A tryptophan on one of the target's helices is the landmark of this site, which also takes in leucine- and proline-bearing loops, a lysine-rich loop and a helix near the C-terminus. The target is the 16S rRNA aminocarboxypropyltransferase of a Candidatus Bathyarchaeota archaeon, and the design is a 75-residue minibinder that meets it with two helices.

Target sequence: MKLYIWHLKQCDPSKCTGLKLGRKGFASLIYSRHQIPKGSILLNPLALEVLSPIDRFQAEKGGLLVLDCSWERVEESFHVKIPALNRCLPYLVAANPTNYGKPTKLSSAEAMAAALYILGFYDAARRILSIFKWGPTFLDLNREALDSYSRAQSSVQVLEAQRLFMPERNNRYSESET

Starting binder: SEEKRRAAKLLVELRKENFEWQRPEAKKEYEEAKRKAEENPGDPDAQEKADAAKAYFKFVIKVLAMLKELEKELN

A model of the two together, with the target as the first chain:
Amino acid sequence: MKLYIWHLKQCDPSKCTGLKLGRKGFASLIYSRHQIPKGSILLNPLALEVLSPIDRFQAEKGGLLVLDCSWERVEESFHVKIPALNRCLPYLVAANPTNYGKPTKLSSAEAMAAALYILGFYDAARRILSIFKWGPTFLDLNREALDSYSRAQSSVQVLEAQRLFMPERNNRYSESET
Amino acid sequence: SEEKRRAAKLLVELRKENFEWQRPEAKKEYEEAKRKAEENPGDPDAQEKADAAKAYFKFVIKVLAMLKELEKELN
């Protein structure tokens, strides 16, 4: 499956996980919106639709694209209509050193790995995370959530599943008892 | 269609709940990172953390504003 990083040149180069994916040959770098593959899946935190397994065939056909920019630039980047299928990620917890344990604050590599996992490309998710010391921890922190999202049969089922993993005040954690 | 509109309403509701839940923590993290940068003016890592926490807090505020607008349009 084709993987793309849309790099906007406003992140610290030493901390841009998307640039590392590109340098290591896991993803193609894109620098302008005109280079966006038509029909690709774009991970957009402002999208109305959540990524689900039903997007797998479209992702295989058009590719998967992650925006690699600072939070300041997210609104600017997604204000203009983009010729891609926009999806947001469901609730997940970061493992990167800057934001360890924090919801939503995923690196570009974590976002791409999560999308691959939800779409059913488990080995691809592991491979791209393997180039980061903290990478395997991302899957461990989110194992139950990612497994639930990847088994969903619709975007609505992903949204229903995420309610189980959003934090509760009692610090109860979800754990499989098999 | 109606299924798509219903899914969009649910997504907006759950994302609002998530970001409203996050907002006080994001504000606290920014204020603490800002204080540490002020106490350590020669530390580029402290300043970088303060800048990132500020940007994320502003992002949370903007996302909540956008979600509230979308909720009105979907109703």

Nothing here is measured: the structures are computed, and every effect on binding reflects how a predictive model rates the interface. Each step makes one or more replacements in the template, meaning the best binder so far, and is compared with it.

Step 1 changes Asn18 to Leu in the binder's first helix, and the design is predicted to bind far more tightly. The asparagine only grazes the target's Tyr91, Thr104 and Met166, whereas leucine settles against them and reaches Pro103 too. This patch is largely nonpolar, so it probably suits a hydrocarbon better than an amide that needs hydrogen-bond partners. Some hydrogen bonds rearrange elsewhere, with binder Tyr56 taking over from Gln22 as the partner of target Thr104. Leu18 goes into the template.

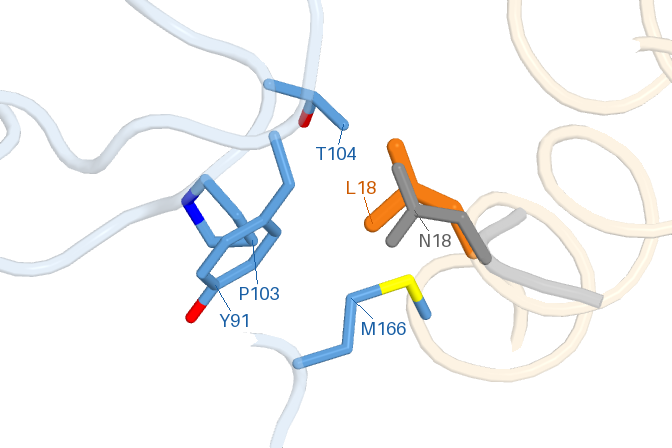
Asn18 to Leu, with the old side chain in gray, the new one in orange, and target Tyr91, Pro103, Thr104 and Met166 in blue. Only one of the repeated predictions is pictured each time, with dashes for its possible hydrogen bonds; only those that persist from model to model count as bonds in the text.

Step 2 combines Gln22 to Val, Glu29 to Asp, Tyr56 to Phe and Glu73 to Ala, and is far inferior by the score. Val22 nearly loses touch with target Pro103. The shorter Asp29 keeps a salt bridge to target Lys102 but not Lys105, and Phe56, lacking a hydroxyl, gives up the hydrogen bond to target Thr104. Position 73 is off the interface either way. The losses may add up, but none can be singled out, and the template stays.

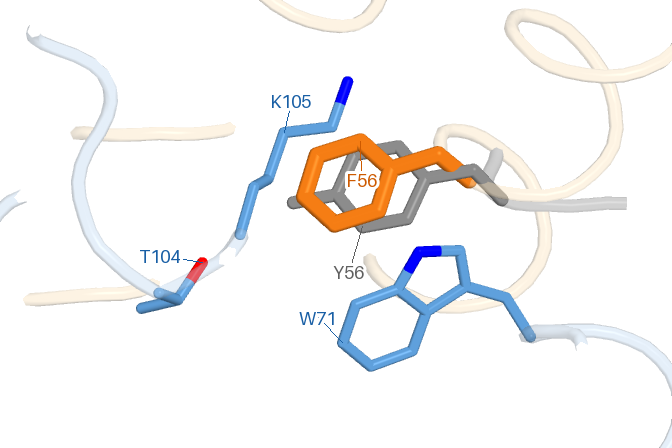
Tyr56 to Phe, beside target Trp71, Thr104 and Lys105.

Step 3 tries Arg15 to Phe, Phe19 to His, Trp21 to Val and Lys62 to Tyr, and predicted binding hardly moves. Phe15 trades a hydrogen bond to the target's Pro45 backbone for contact with its Gln162, while His19 lets go of target Thr104. Val21 covers much less of the target than tryptophan, resting on Pro167 and Arg169. Tyr62 loses the salt bridge to target Glu75 but reaches Leu46. Gains and losses may cancel, and nothing is kept.

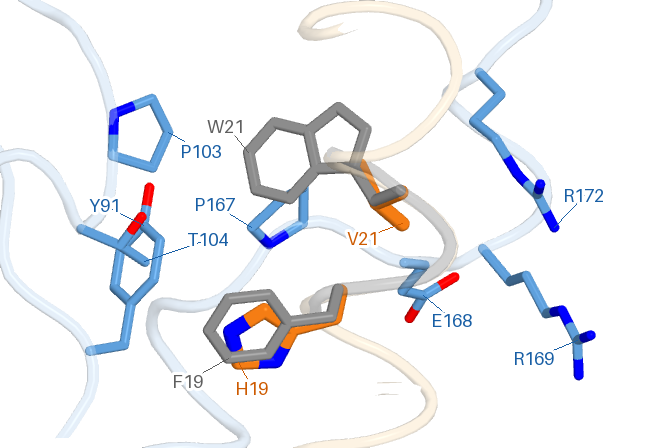
Trp21 to Val and Phe19 to His, with target Tyr91, Pro103, Thr104, Pro167, Arg169 and Arg172.

In step 4, Leu10 to Gln, Leu14 to Gln, Gln22 to Tyr and Val63 to Ala come out about level with the template. Gln14 hydrogen-bonds to the target's Gln162 and Leu159 backbone. Gln10 and Tyr22 keep their predecessors' contacts, and Ala63 loses a faint one with target Leu46. The new hydrogen bonds may only repay the cost of taking an amide out of water. The template is unchanged.

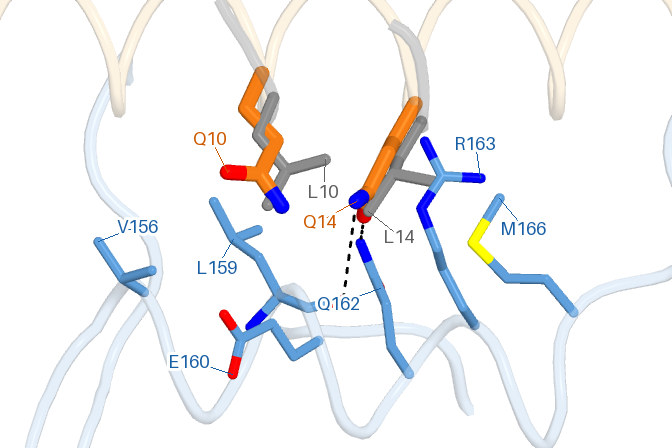
Leu14 to Gln and Leu10 to Gln, along target Val156, Leu159, Glu160, Gln162, Arg163 and Met166.

Step 5 brings Trp21 to Tyr, Ala52 to Asp and Tyr56 to Phe, and the result is superior by the score. Of the tryptophan's broad footprint on the target, Tyr21 retains only Pro167. On the second helix, Asp52 brushes target Trp71, and Phe56 lies against target Trp71, Thr104 and Lys105. Its hydrogen bond is gone, but binder Gln22 now bonds to the target's Thr104 and Pro103 backbone. That exchange may help, though the contacts offer no clear explanation. Since Phe56 also appears in step 2, it evidently does not decide the outcome alone. All three replacements carry forward.

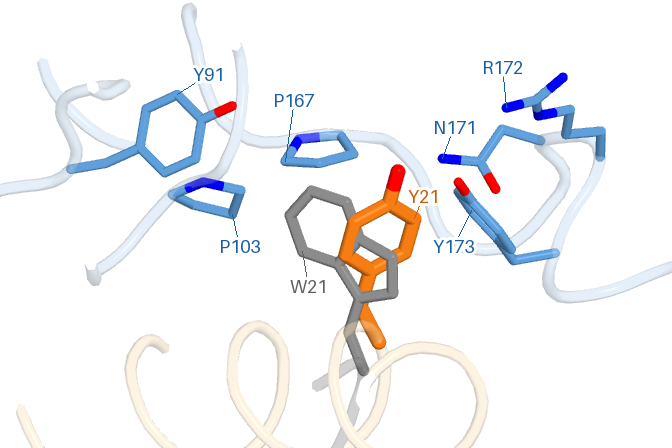
Trp21 to Tyr, among target Tyr91, Pro103, Pro167, Arg172 and Tyr173.

Step 6 makes Leu11 to Ala, Lys49 to Arg, Ala53 to Asp and Ala55 to Gly, giving a binder predicted to bind more tightly. Previously idle positions on the second helix now engage the target's lysine-rich loop. Arg49 hydrogen-bonds to its Asn99 and Thr98 backbone, despite the positive charges nearby, and Asp53 forms a salt bridge with its Lys105. Meanwhile Ala11 surrenders the packing against target Leu48, Glu49 and Cys88, and Gly55 only skims Trp71 and Glu72 of the target. The binder shifts its seat, perhaps because the smaller side chains make room. Credit belongs to the set, and all four enter the template.

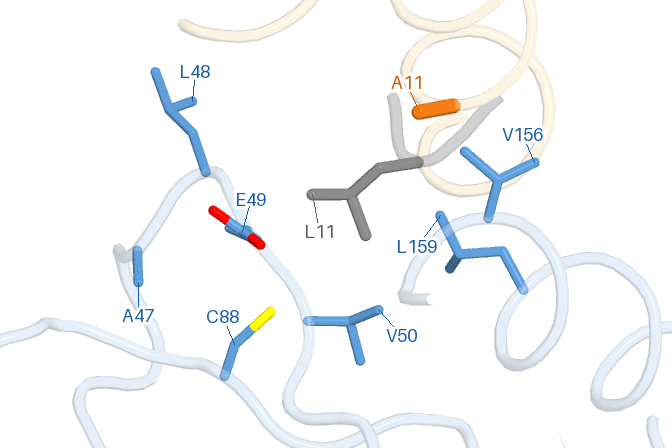
Leu11 to Ala, with target Leu48, Glu49, Cys88, Val156 and Leu159.

Step 7, with Gln22 to Val, Arg49 to Lys, Ala50 to Tyr and Asp52 to Glu, scores much like the template. Val22 and Lys49 lose their predecessors' hydrogen bonds to the lysine-rich loop, Tyr50 finds no lasting partner, and Glu52 preserves the bond that Asp52 now makes to the target's Trp71 backbone. The lost bonds therefore look dispensable, or are offset by new packing from binder Leu10 and Tyr21. The set is not adopted.

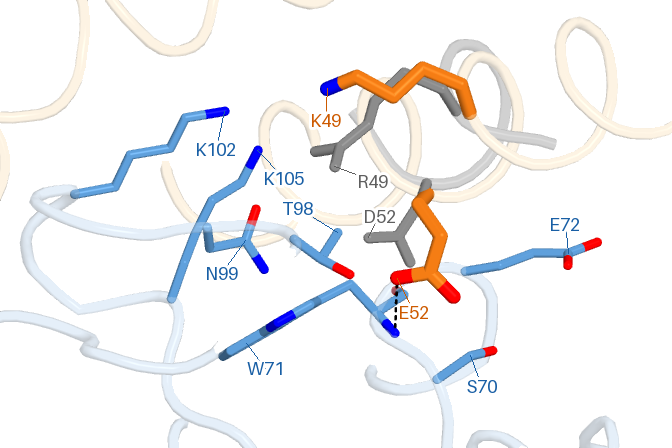
Arg49 to Lys and Asp52 to Glu, near target Ser70, Trp71, Thr98, Asn99, Lys102 and Lys105.

Step 8 is Lys58 to Arg alone, and predicted binding is essentially unchanged. Arginine forms a salt bridge with target Glu75 where lysine has no stable contact. Binder Lys62 already pairs with that glutamate, so another partner plausibly adds little. Lys58 stays.

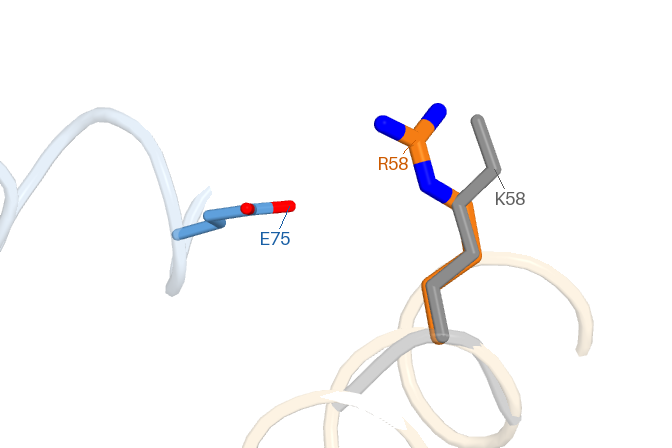
Lys58 to Arg, next to target Glu75.

Step 9 changes Arg15 to Leu and ends in a near tie. Leucine keeps the packing against target Leu48 and Leu159 but cannot hydrogen-bond to the backbone of target Ala47 and Leu48. Binder Met66 and Leu67 also close in on Leu48, so nonpolar contact may be compensating. The template retains Arg15.

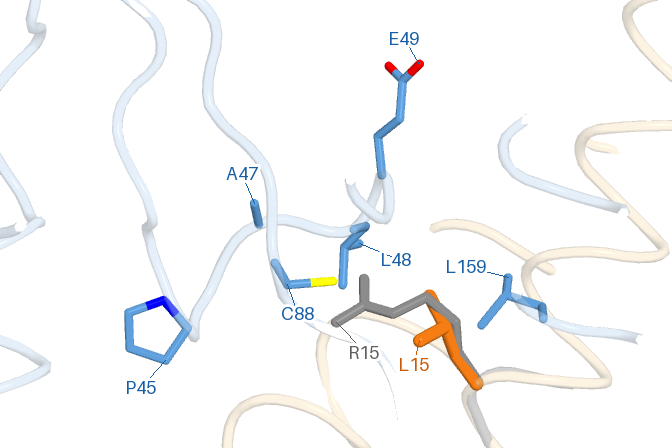
Arg15 to Leu, with target Pro45, Ala47, Leu48, Cys88 and Leu159.

In step 10, Glu25 to His makes no real difference to the score. Neither side chain holds a contact with the target, which probably explains it. Binder Gln22 slips off target Pro103 and Arg49 loses its bond to target Asn99, without evident cost. Glu25 remains.

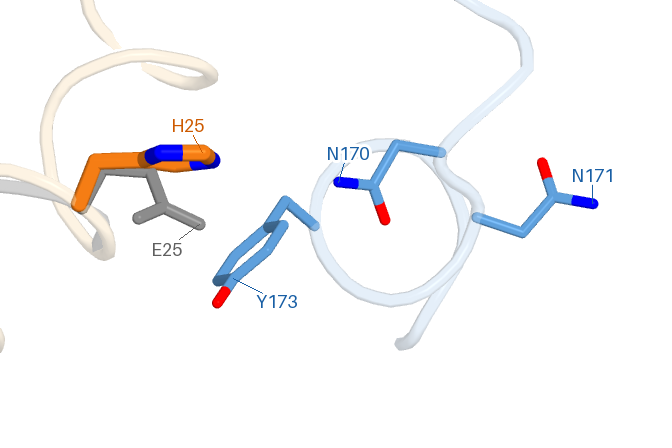
Glu25 to His, shown with target Asn170, Asn171 and Tyr173.

Step 11 takes Glu17 to Gln, and the design is expected to bind about as well as before. The neutral amide loses salt bridges to target Arg163 and Arg169. Those pairings seem to contribute little, perhaps because water competes well for them. The template keeps Glu17.

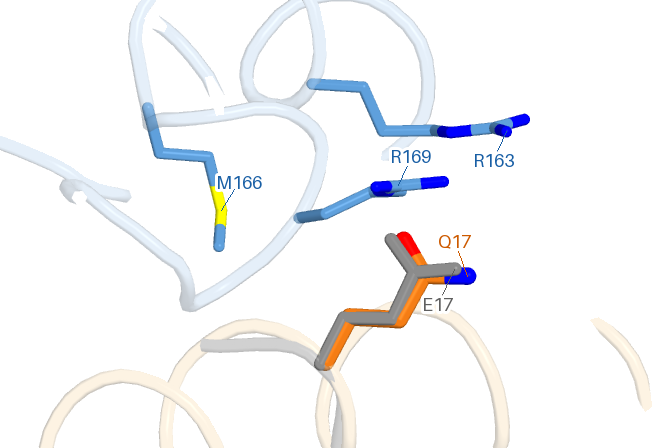
Glu17 to Gln, facing target Arg163, Met166 and Arg169.

Step 12 takes Glu29 to Lys, and the design is predicted to bind more weakly. Glutamate rests against target Lys102 and pairs with Lys105, while lysine makes no lasting contact. The likely cause is that an attraction to this positive loop has become a repulsion. Binder Asp52 picks up a salt bridge to Lys105, but that does not make up the difference, and Glu29 stays.

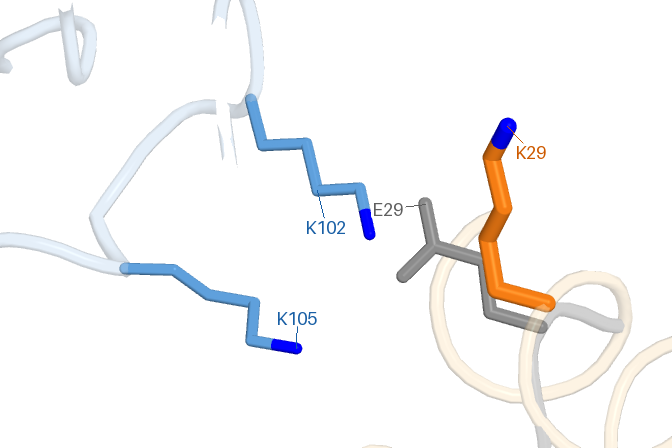
Glu29 to Lys, opposite target Lys102 and Lys105.

Step 13 joins Leu14 to Met, Glu20 to Tyr, Asp53 to Leu and Phe56 to Tyr, and by the score it is greatly inferior. Met14 loses contact with target Glu160, along with a backbone hydrogen bond to target Gln162. Leu53 cannot make the salt bridge to target Lys105, and binder Arg15 moves off the target's Leu48 and Leu159. In return, Tyr20 reaches target Tyr173 and Tyr56 bonds to target Thr104. Removing an acid beside the lysines is a plausible contributor, given step 12, but it is not tested separately. The set is dropped.

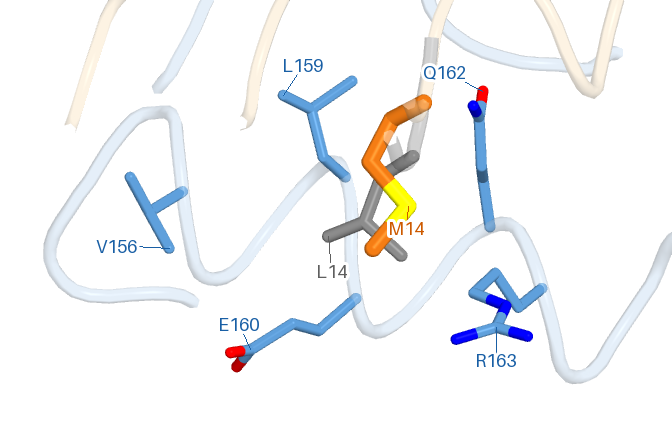
Leu14 to Met, against target Val156, Leu159, Glu160, Gln162 and Arg163.

With Leu10 to Ile, Glu29 to Gln, Arg49 to Ile and Phe56 to Leu, step 14 is modelled as binding more weakly. Ile10 scarcely reaches target Val156, and the rest all loosen the hold on the lysine-rich loop. Gln29 has no salt bridge, Ile49 no stable contact, and Leu56 misses target Thr104 while still meeting Trp71 and Lys105. That combined retreat may account for the decline. The template stands.

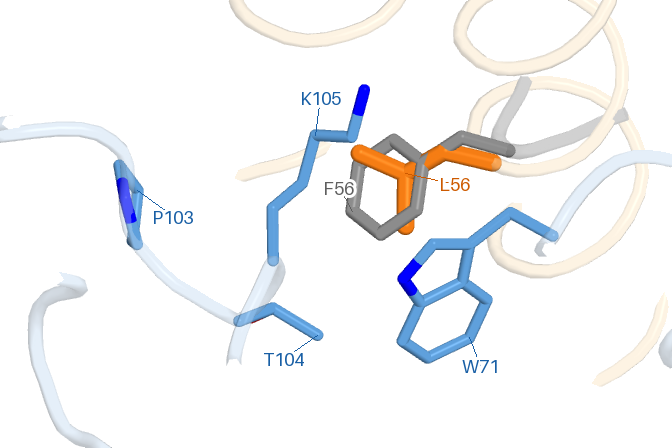
Phe56 to Leu, with target Trp71, Pro103, Thr104 and Lys105.

Step 15 applies Asp51 to Ala, Phe59 to Val and Val63 to Lys, and proves inferior by the score. Phe59 spans a hydrophobic patch of target Pro45, Leu46, Trp71 and Val74, of which valine reaches only Trp71 and Val74. Ala51 removes a like-charge encounter with target Glu72, and Lys63 hydrogen-bonds to the target's Leu46 and Ala47 backbone. The missing ring is a natural suspect, although placing a lysine against a nonpolar patch could cost something too. None is kept.

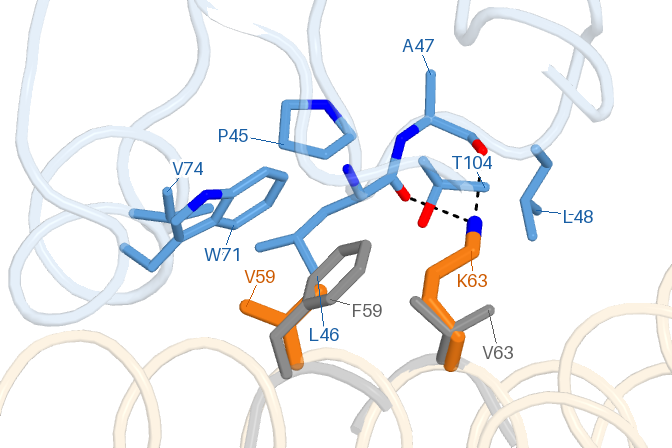
Phe59 to Val and Val63 to Lys, with target Pro45, Leu46, Ala47, Trp71 and Val74.

Step 16 repeats Phe59 to Val and Val63 to Lys, now with Glu29 to Asp, and is also predicted to bind more weakly. Asp29 pairs with target Lys102 and Lys105, so the charge match survives. Val59 again covers only part of the target's patch, this time Leu46 and Val74, and Lys63 again bonds to the neighbouring backbone. The repeat points toward the shared pair of replacements without separating them, and the template is left as it is.

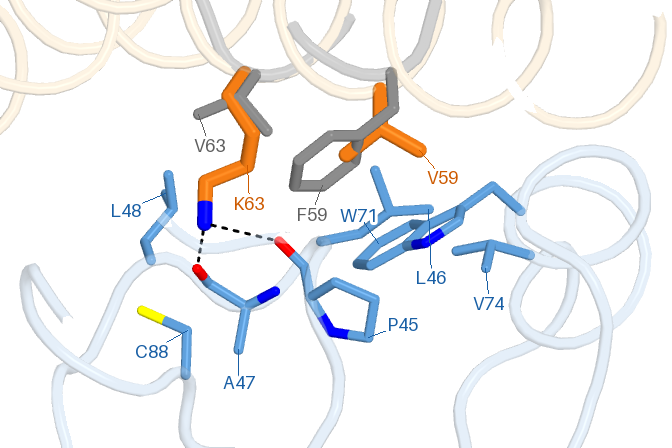
Phe59 to Val and Val63 to Lys, with target Pro45, Leu46, Ala47, Trp71, Val74 and Cys88.

The best design overall is the template from step 6, which is predicted to bind far more tightly than the starting binder. Its new residues are Ala11, Leu18, Tyr21, Arg49, Asp52, Asp53, Gly55 and Phe56.

Final binder: SEEKRRAAKLAVELRKELFEYQRPEAKKEYEEAKRKAEENPGDPDAQERADDDKGFFKFVIKVLAMLKELEKELN

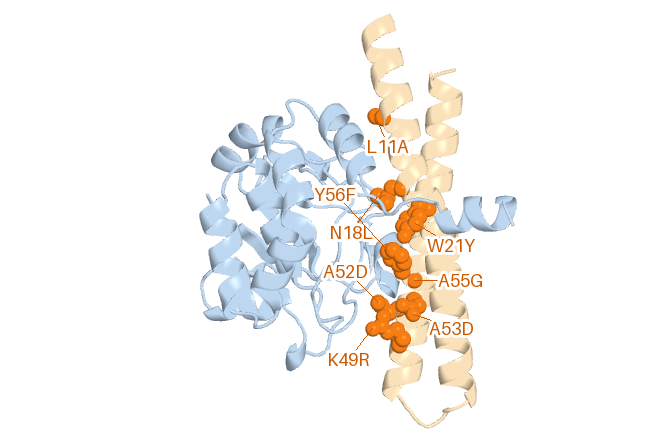
The final complex, with the target in pale blue, the binder in pale orange, and side chains that differ from the start as orange spheres.

For this target, the predictions favor a well-filled hydrophobic interface with acids facing the lysine-rich loop. The clearest single lesson is leucine at binder position 18, against target Tyr91 and Met166. Binder Leu14 lies along the target's C-terminal helix, while Phe56 and Phe59 pack around its Trp71, though the evidence for these comes only from combined replacements. Glutamate is favored at position 29, opposite target Lys102 and Lys105, with Asp53 as likely support. Small side chains at 11 and 55, along with Tyr21, Arg49 and Asp52, are favored as members of their sets.

The predictions argue against a positive charge at 29, against sets that strip acids away from the target's lysines, and against shrinking Phe59 while putting lysine at 63. Binder positions 15, 17, 25 and 58 tolerate the single replacements tried, and adding a salt bridge to target Glu75 or removing those to its Arg163 and Arg169 leaves predicted binding about where it is.